# Fitting a minibinder to a SnoaL-like domain

The site on this SnoaL-like domain-containing protein from Hyphomicrobiales posed a mixed chemical problem. Its strands displayed leucine, valine, threonine and aromatic side chains, while a neighbouring helix carried acidic and polar groups. A binder had to cover the greasy surface without depriving those groups of hydrogen-bonding partners.

Target sequence: MPAQVSEAEKARIERAIQAAVSGSWKEFAELTDEPFPNDASMREQFGDTSSRLQQADGNWEMTSGLGIVPDGSARLITVLIKAPPTVDIVLTLHSTSDRDDSTISIWTFFQQVNWGD

Starting binder: ELKIKAKKKKGRVKVKITERDKDGKTLTVKFTTPIKDKSDDEVEVEATAKVKEKPDGSVQFDITLPDGKIVTLRWPPPGFPLPYQ

Modelled complex:
């Protein structure tokens, strides 16, 4: 069976999205167990994403993908959030286990960026 | 020389690093990407990215937009399943 996102990971993802719906940077910043890759960038990402989710007025859905690094030391999660009429939003996370005591870190929370050919 | 291969499929991009410097140094690449602005209009912007591989195999992109704003994104390793595929 493919690995699945744990209940703790699901809860953290939902809390992150709800913080954006509420516009609460304080609540969002408390949801990462390790520092953001770039604090200033994440603040900007959150602002943009929060604005978009608020425009969707609660009409969002998400799907998650999970990969486990070969040595089992990390669970890497990509969440696609569809919130029409805005563009898709991507949330990426790092998690250390499938248990309730996992260390869960937020890496990316921004509109989907497309690469050129 | 590090090369990044990107495939667009239904508005999604799969990034694959096909070559890297022996020392794993940061590589600067240039690309064009559509990004929503404040008016929620999609505009094509020319951007550069510093691409840095992390010990866990993830890839960090420090994207410099034309206005100087830096967007730092971090993605799982190449080949990682996308949630909608």
């Amino acid at each position: 069976m493919p690995a699945q996102v744990s209940e703790a990971e699901k809860a953290r993802i939902e809390r992150a999205i709800q913080a954006a719906v509420s516009g609460s940077w304080k609540e969002f910043a408390e949801l990462t167990d390790e520092p953001f890759p770039n604090d200033a960038s994440m603040r900007e990402q959150f602002g943009d994403t929060s604005s978009r989710l608020q425009q969707a007025d609660g009409n969002w859905e998400m799907t998650s993908g999970l990969g486990i690094v070969p040595d089992g030391s990390a669970r890497l999660i990509t969440v696609l959030i569809k919130a029409p009429p805005t563009v898709d939003i991507v949330l990426t996370l790092h998690s250390t286990s499938d248990r309730d005591d996992s260390t869960i870190s937020i890496w990316t929370f921004f509109q989907q960026v497309n690469w050129g050919d | 020389e590090l090369k990044i291969k990107a495939k667009k499929k239904k508005g999604r991009v799969k990034v694959k690093i096909t070559e890297r410097d022996k020392d794993g140094k940061t590589l600067t690449v240039k690309f064009t990407t559509p990004i929503k602005d404040k008016s929620d209009d999609e505009v094509e912007v020319e951007a550069t990215a510093k691409v840095k591989e992390k010990p866990d195999g993830s890839v960090q992109f420090d994207i410099t937009l034309p206005d100087g704003k830096i967007v730092t994104l971090r993605w799982p390793p190449p080949g990682f399943p996308l949630p909608y595929q």

The structures and outcomes here were computational predictions of the interface, and none was tested by experiment.

In the starting model, the 85-residue binder laid its sixth strand across both kinds of surface, and its proline-rich tail lay over target Leu76 and Leu80. Each trial added mutations to the best design so far, called the incumbent.

## 1. G11L + F80V

Once G11L + F80V was introduced, predicted binding stayed about the same. Binder position 11, in a loop, had no steady target contact in either form. In the tail, Phe80 had rested on target Gly67 and Leu76, whereas the smaller valine kept only Gly67. The pose shifted and binder Ile63 left target Trp115, at no evident cost. The starting design remained the incumbent.

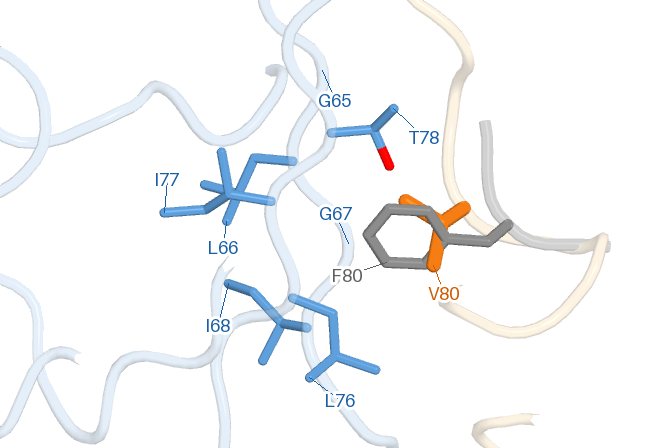
F80V near target Gly67, Leu76 and Thr78, with the old side chain gray, the new one orange and target residues blue. Each close-up shows one of several predicted models, with close polar atoms joined by dashes; a bond that most other predictions lack is treated as absent in the text.

## 2. T18V + A49V

With T18V + A49V, predicted binding suffered, and the pair was discarded. Neither position, in the binder's second and fourth strands, steadily touched the target before or after. Yet the pose moved, breaking the backbone hydrogen bond from binder Arg74 to target Thr92 and lifting binder Tyr84 off target Leu80. The harm was presumably indirect, perhaps arising in the binder's own packing.

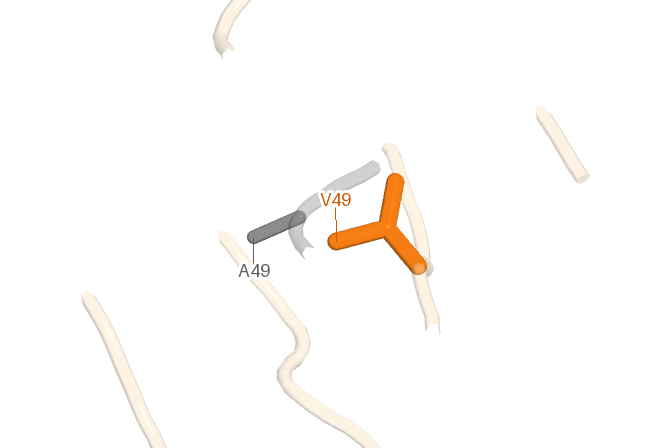
A49V, with no target residue close enough to draw.

## 3. R74D + P76Q

Given R74D + P76Q, the variant was expected to fall far short of the incumbent in binding. Arg74, in the binder's sixth strand, had lain against target Trp107 and made backbone hydrogen bonds to target Thr92 and Thr108. Just beyond it, binder Pro76 had covered target Leu76 and Thr92.

The variant could not be placed reliably and was dropped. Aspartate lacks arginine's long, cationic reach toward an aromatic ring, and glutamine lacks proline's rigidity, so either mutation could have been responsible.

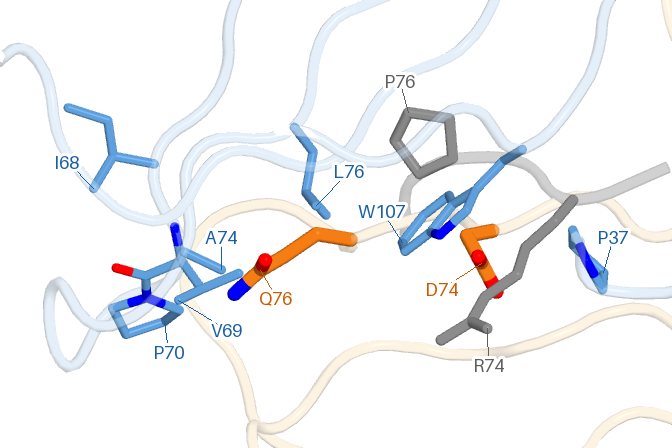
R74D + P76Q laid onto the earlier pose, near target Pro37, Leu76 and Trp107.

## 4. I35V + I63P

I35V + I63P was predicted to render the binder far less potent, and was rejected. Binder Ile35 had occupied a loop with no steady target contact, while Ile63 in the fifth strand had leaned on target Trp115. No trustworthy pose emerged for the variant. Proline lacks the backbone NH used in strand pairing, so damage to the binder's sheet was a plausible, unproven cause.

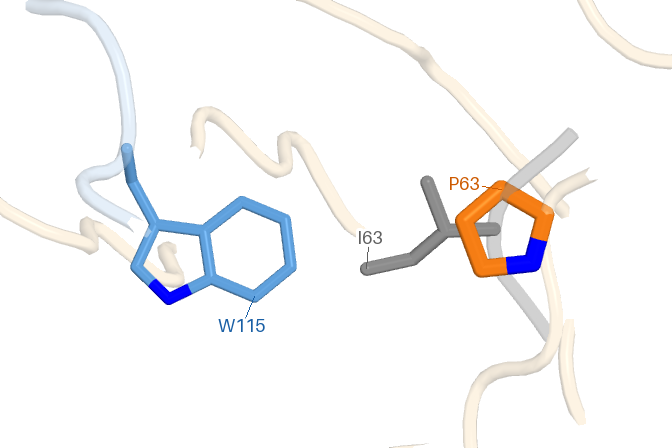
I63P laid onto the earlier pose, beside target Trp115.

## 5. K36D + P81N

Once K36D + P81N was in place, the computed interaction held roughly level. Binder Lys36, in a loop, had touched target Val87, and aspartate gave that up. In the tail, Pro81 had only grazed target Gly65 and Leu66, whereas asparagine settled against Gly65 and Thr78 and hydrogen-bonded to the latter. Binder Pro83 lost that same threonine as the pose shifted. Gains and losses may have cancelled, and the incumbent stood.

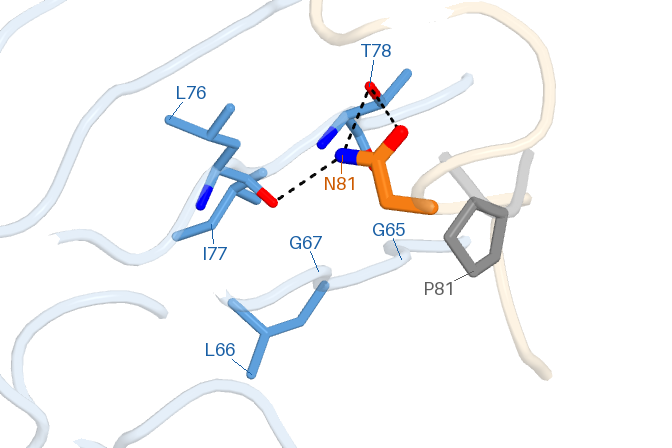
P81N near target Gly65, Leu66 and Thr78.

## 6. E19Y + L82F

With E19Y + L82F, predicted binding improved greatly, making this variant the incumbent. Binder position 19, in the second strand, had no steady target contact either way. In the tail, Leu82 had also lacked one, but phenylalanine reached target Thr78, whose methyl group offers a ring some nonpolar surface.

The pose also changed. Binder Lys5 and Lys7 replaced Phe61 and Ile63 against target Trp115, and binder Arg12 formed a salt bridge with target Asp48. Phe82 offered the more direct explanation, but neither mutation was tested alone.

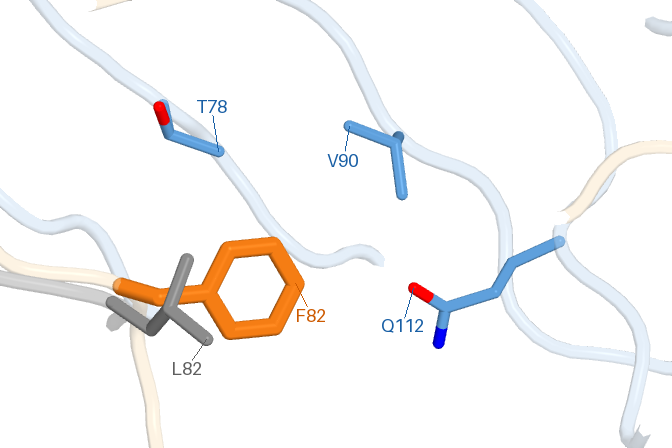
L82F near target Thr78, Val90 and Gln112.

## 7. R12N + I70Y

Given R12N + I70Y, the variant was expected to bind less well than the incumbent, and was set aside. In a binder strand, the neutral Asn12 lost arginine's salt bridge to target Asp48 and merely brushed target Arg52. Tyr70 in the sixth strand, like the isoleucine before it, only skimmed the target. Hydrogen bonds from binder Lys30 and Thr72 to target Val113 and Asn38, respectively, also vanished. The lost charge pair was a likely contributor.

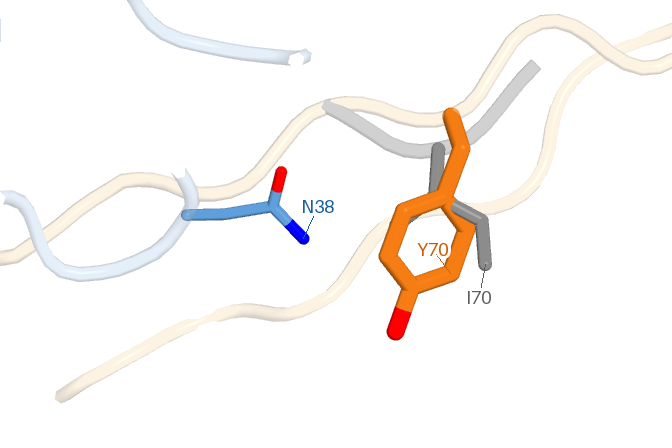
I70Y beside target Asn38.

## 8. L73F + P76S

L73F + P76S was predicted to leave the binder about equally potent, and was not kept. Binder Phe73 covered target Thr108 and Phe110 just as leucine had. Binder Ser76 surrendered proline's packing on target Leu76 and Thr92, keeping only a faint touch on Leu76. Elsewhere, binder Gln60 met target Pro37, while binder Lys30 left target Val113. This tolerance of serine cast some suspicion on R74D in trial 3.

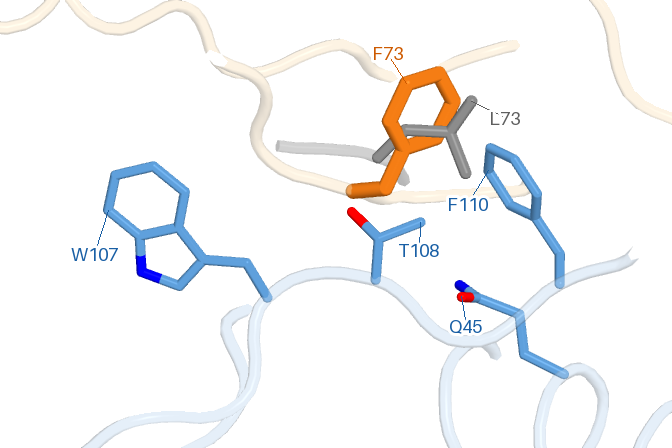
L73F near target Gln45, Thr108 and Phe110.

## 9. K69H + P83Q

Once K69H + P83Q was introduced, modelled affinity was essentially unaltered, and the incumbent stayed. In the binder's sixth strand, the shorter, mostly neutral His69 lost lysine's salt bridge to target Glu44. Binder Pro83 had spread over the target from Thr63 to Gly65 and Thr78 to Leu80, whereas glutamine made a backbone-to-backbone hydrogen bond with target Leu66. Binder Phe82 gained packing as nearby prolines lost some, which may have evened the balance.

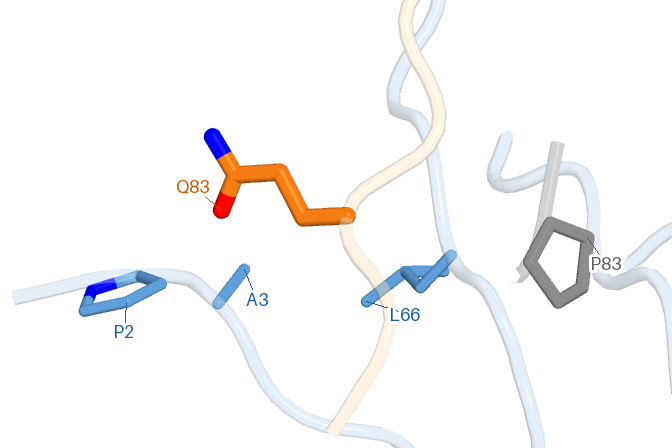
P83Q with the old binder laid onto the new pose, near target Pro2, Ala3 and Leu66.

## 10. D23N + W75V

With D23N + W75V, predicted binding improved, and both mutations were carried forward. Binder position 23, in a loop, made no steady target contact before or after. Trp75 in the sixth strand had pressed on target Val90, Thr92 and Phe110, while valine scarcely reached target Thr108. Binder Arg74 also lost its backbone hydrogen bonds to the target.

These losses did not explain the gain. Valine favors strand geometry and might have eased crowding, but its effect was not separated from that of D23N.

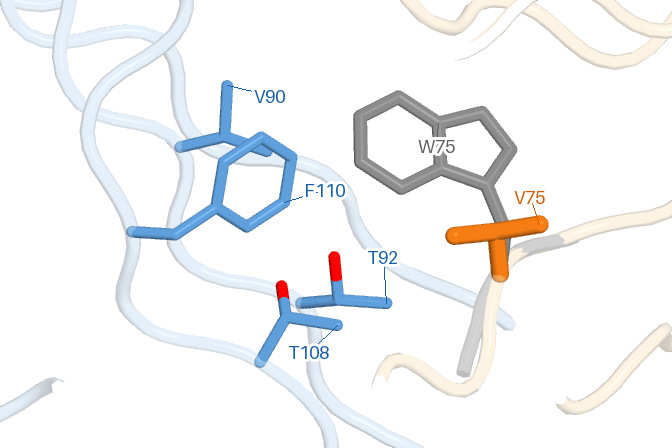
W75V near target Val90, Thr92, Thr108 and Phe110.

## 11. S39G + V43T

Given S39G + V43T, the variant was expected to roughly equal the incumbent in binding. Neither binder loop position engaged the target in either form, so the added flexibility and polarity probably had little to act on. Neither mutation was retained.

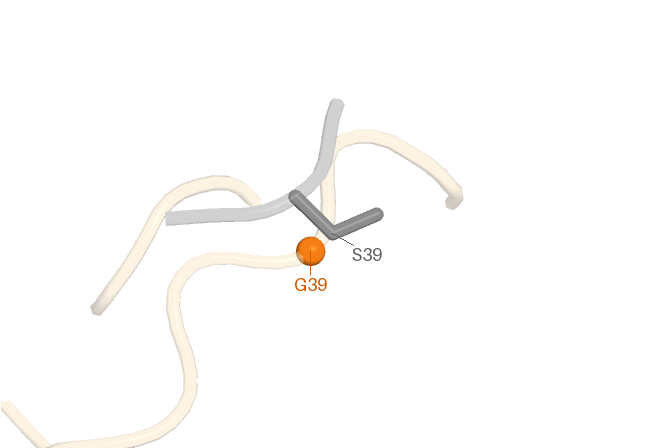
S39G, with no target residue near enough to show.

## 12. S39G + E46T

S39G + E46T left predicted potency about the same and was not adopted. Both binder loop positions remained without steady target contacts. Elsewhere, binder Lys16 gained a salt bridge to target Asp117 and binder Tyr84 slipped off target Leu80.

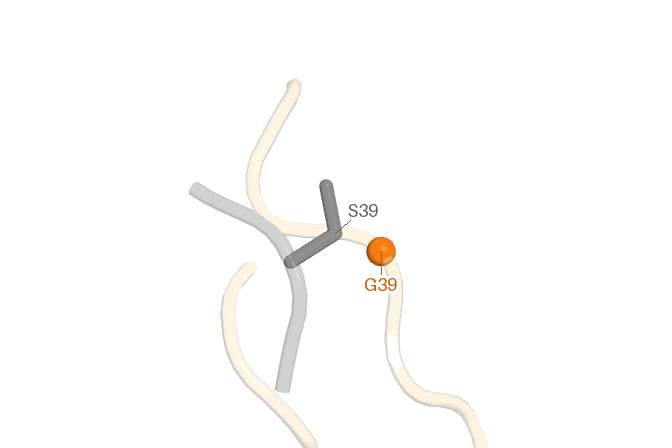
S39G, with no target residue within drawing range.

## 13. L27V + V43T

Once L27V + V43T was introduced, the predicted interaction persisted much as before, so the incumbent held. Binder positions 27, in the third strand, and 43 formed no lasting target contacts in either design. Binder Pro76 and Tyr84 lost their packing on target Leu76 and Leu80, respectively, suggesting some slack in the tail.

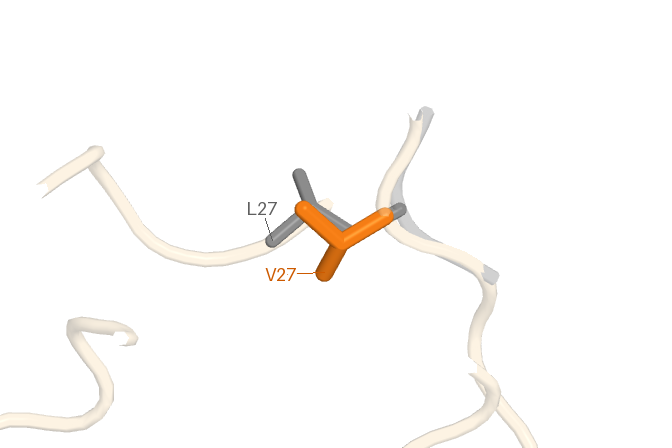
L27V, with no target residue close enough to draw.

## 14. I17V + A49V

With I17V + A49V, computed binding was largely unaffected, and the pair was not kept. Neither binder strand position had a steady target partner before or after. The tolerance of Val49 pointed toward T18V as the problem in trial 2, although the background had since changed.

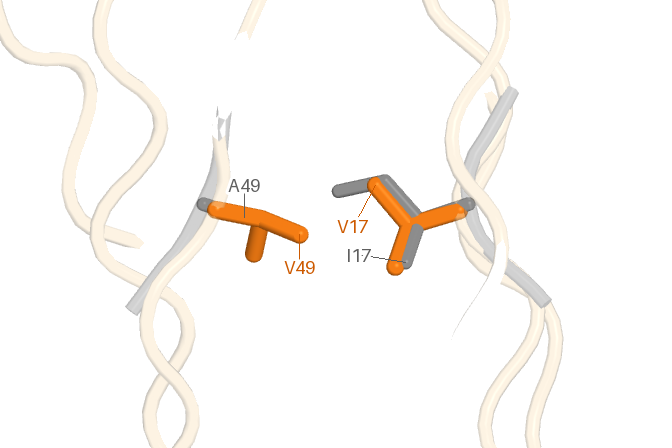
I17V + A49V, with no target residue near enough to show.

## 15. V15W + Y84H

Given V15W + Y84H, the variant was expected to fall short of the incumbent in binding, and was dropped. In the binder's second strand, Val15 had grazed target Trp115, and tryptophan added only a light touch on target Val113. Binder His84 lost tyrosine's packing on target Leu80, and binder Thr72 left target Pro37, although binder Lys16 and Pro34 gained contacts.

The Leu80 contact had disappeared harmlessly before, so its loss was an insufficient explanation. The bulk of binder Trp15 or the change around Thr72 may have mattered.

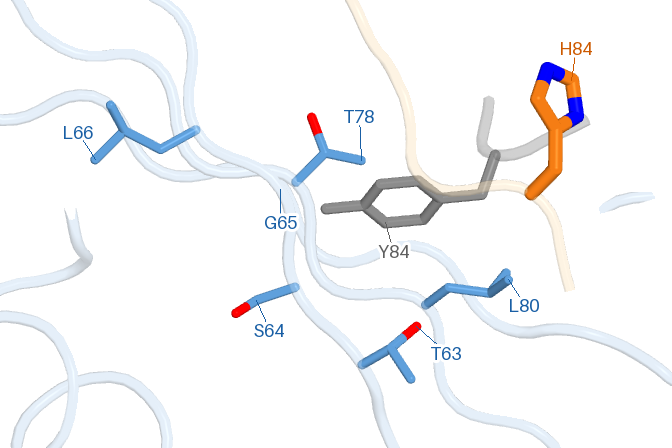
Y84H near target Thr63, Thr78 and Leu80.

## 16. T26I + E46T

T26I + E46T was predicted to leave the binder about as potent as the incumbent, which was retained. Binder positions 26, in the third strand, and 46, in a loop, lacked steady target contacts throughout. Binder Tyr84 again parted from target Leu80 without apparent penalty.

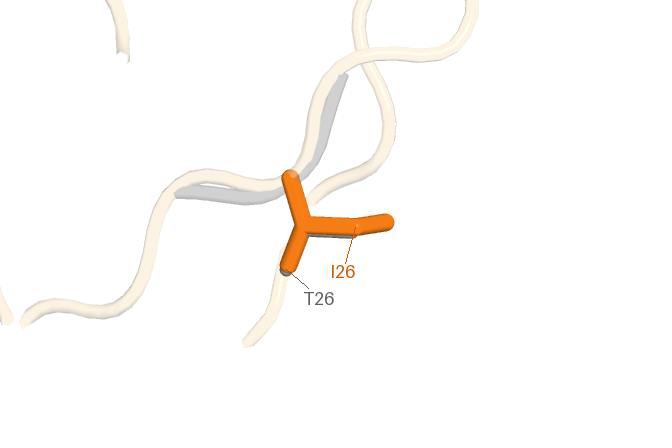
T26I, with no target residue within drawing range.

## 17. R74W + Y84Q

Once R74W + Y84Q was introduced, the predicted interaction weakened sharply, and the variant was rejected. Binder Trp74 kept arginine's contact with target Trp107 and also reached target Pro37, which binder Thr72 lost. Binder Gln84 only brushed target Leu80, where tyrosine had packed.

As in trial 3, a large decline accompanied the removal of Arg74, suggesting that its charge or flexibility mattered. Both trials carried a second mutation, however.

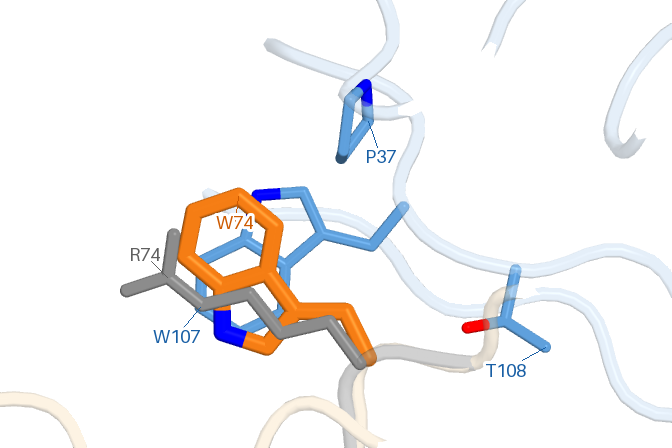
R74W near target Pro37, Trp107 and Thr108.

## What this target wanted

The best design came from trial 10 and carried E19Y + D23N + W75V + L82F. Its interface was modelled with confidence, and it was predicted to bind far better than the start.

Final binder: ELKIKAKKKKGRVKVKITYRDKNGKTLTVKFTTPIKDKSDDEVEVEATAKVKEKPDGSVQFDITLPDGKIVTLRVPPPGFPFPYQ

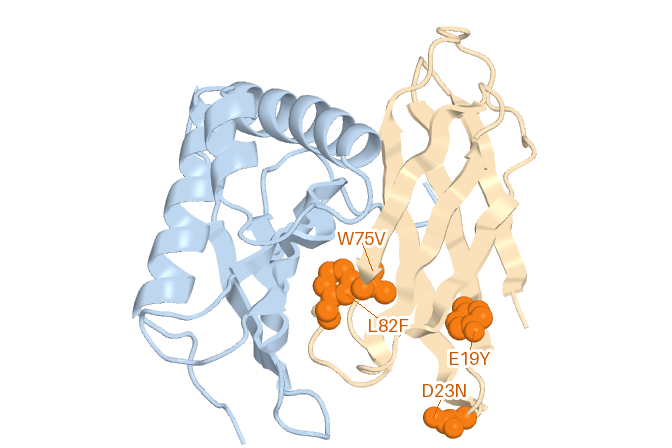
The final complex, with the target pale blue, the binder pale orange and side chains that differ from the start as orange spheres.

The predictions favored nonpolar cover for the target's strands. Binder Phe82 lay on target Thr78 and Val90, binder Phe80 lay on target Leu76, and either leucine or phenylalanine at binder position 73 suited target Phe110. Valine was preferred to tryptophan at binder position 75, at least alongside D23N.

Around that patch, they favored long, basic side chains, notably binder Arg12 opposite target Asp48 and binder Arg74 against target Trp107. Binder lysines at 5, 7, 14 and 16 surrounded target Trp115. Binder Lys30 and Thr32 paired backbones with target Val113 and Gln111, and binder Thr72 hydrogen-bonded to target Asn38.

The predictions disfavored variants that replaced either arginine or binder Tyr84, put proline at binder strand position 63, or carried T18V or V15W. Because mutations always came in pairs, each single-residue preference remained an inference.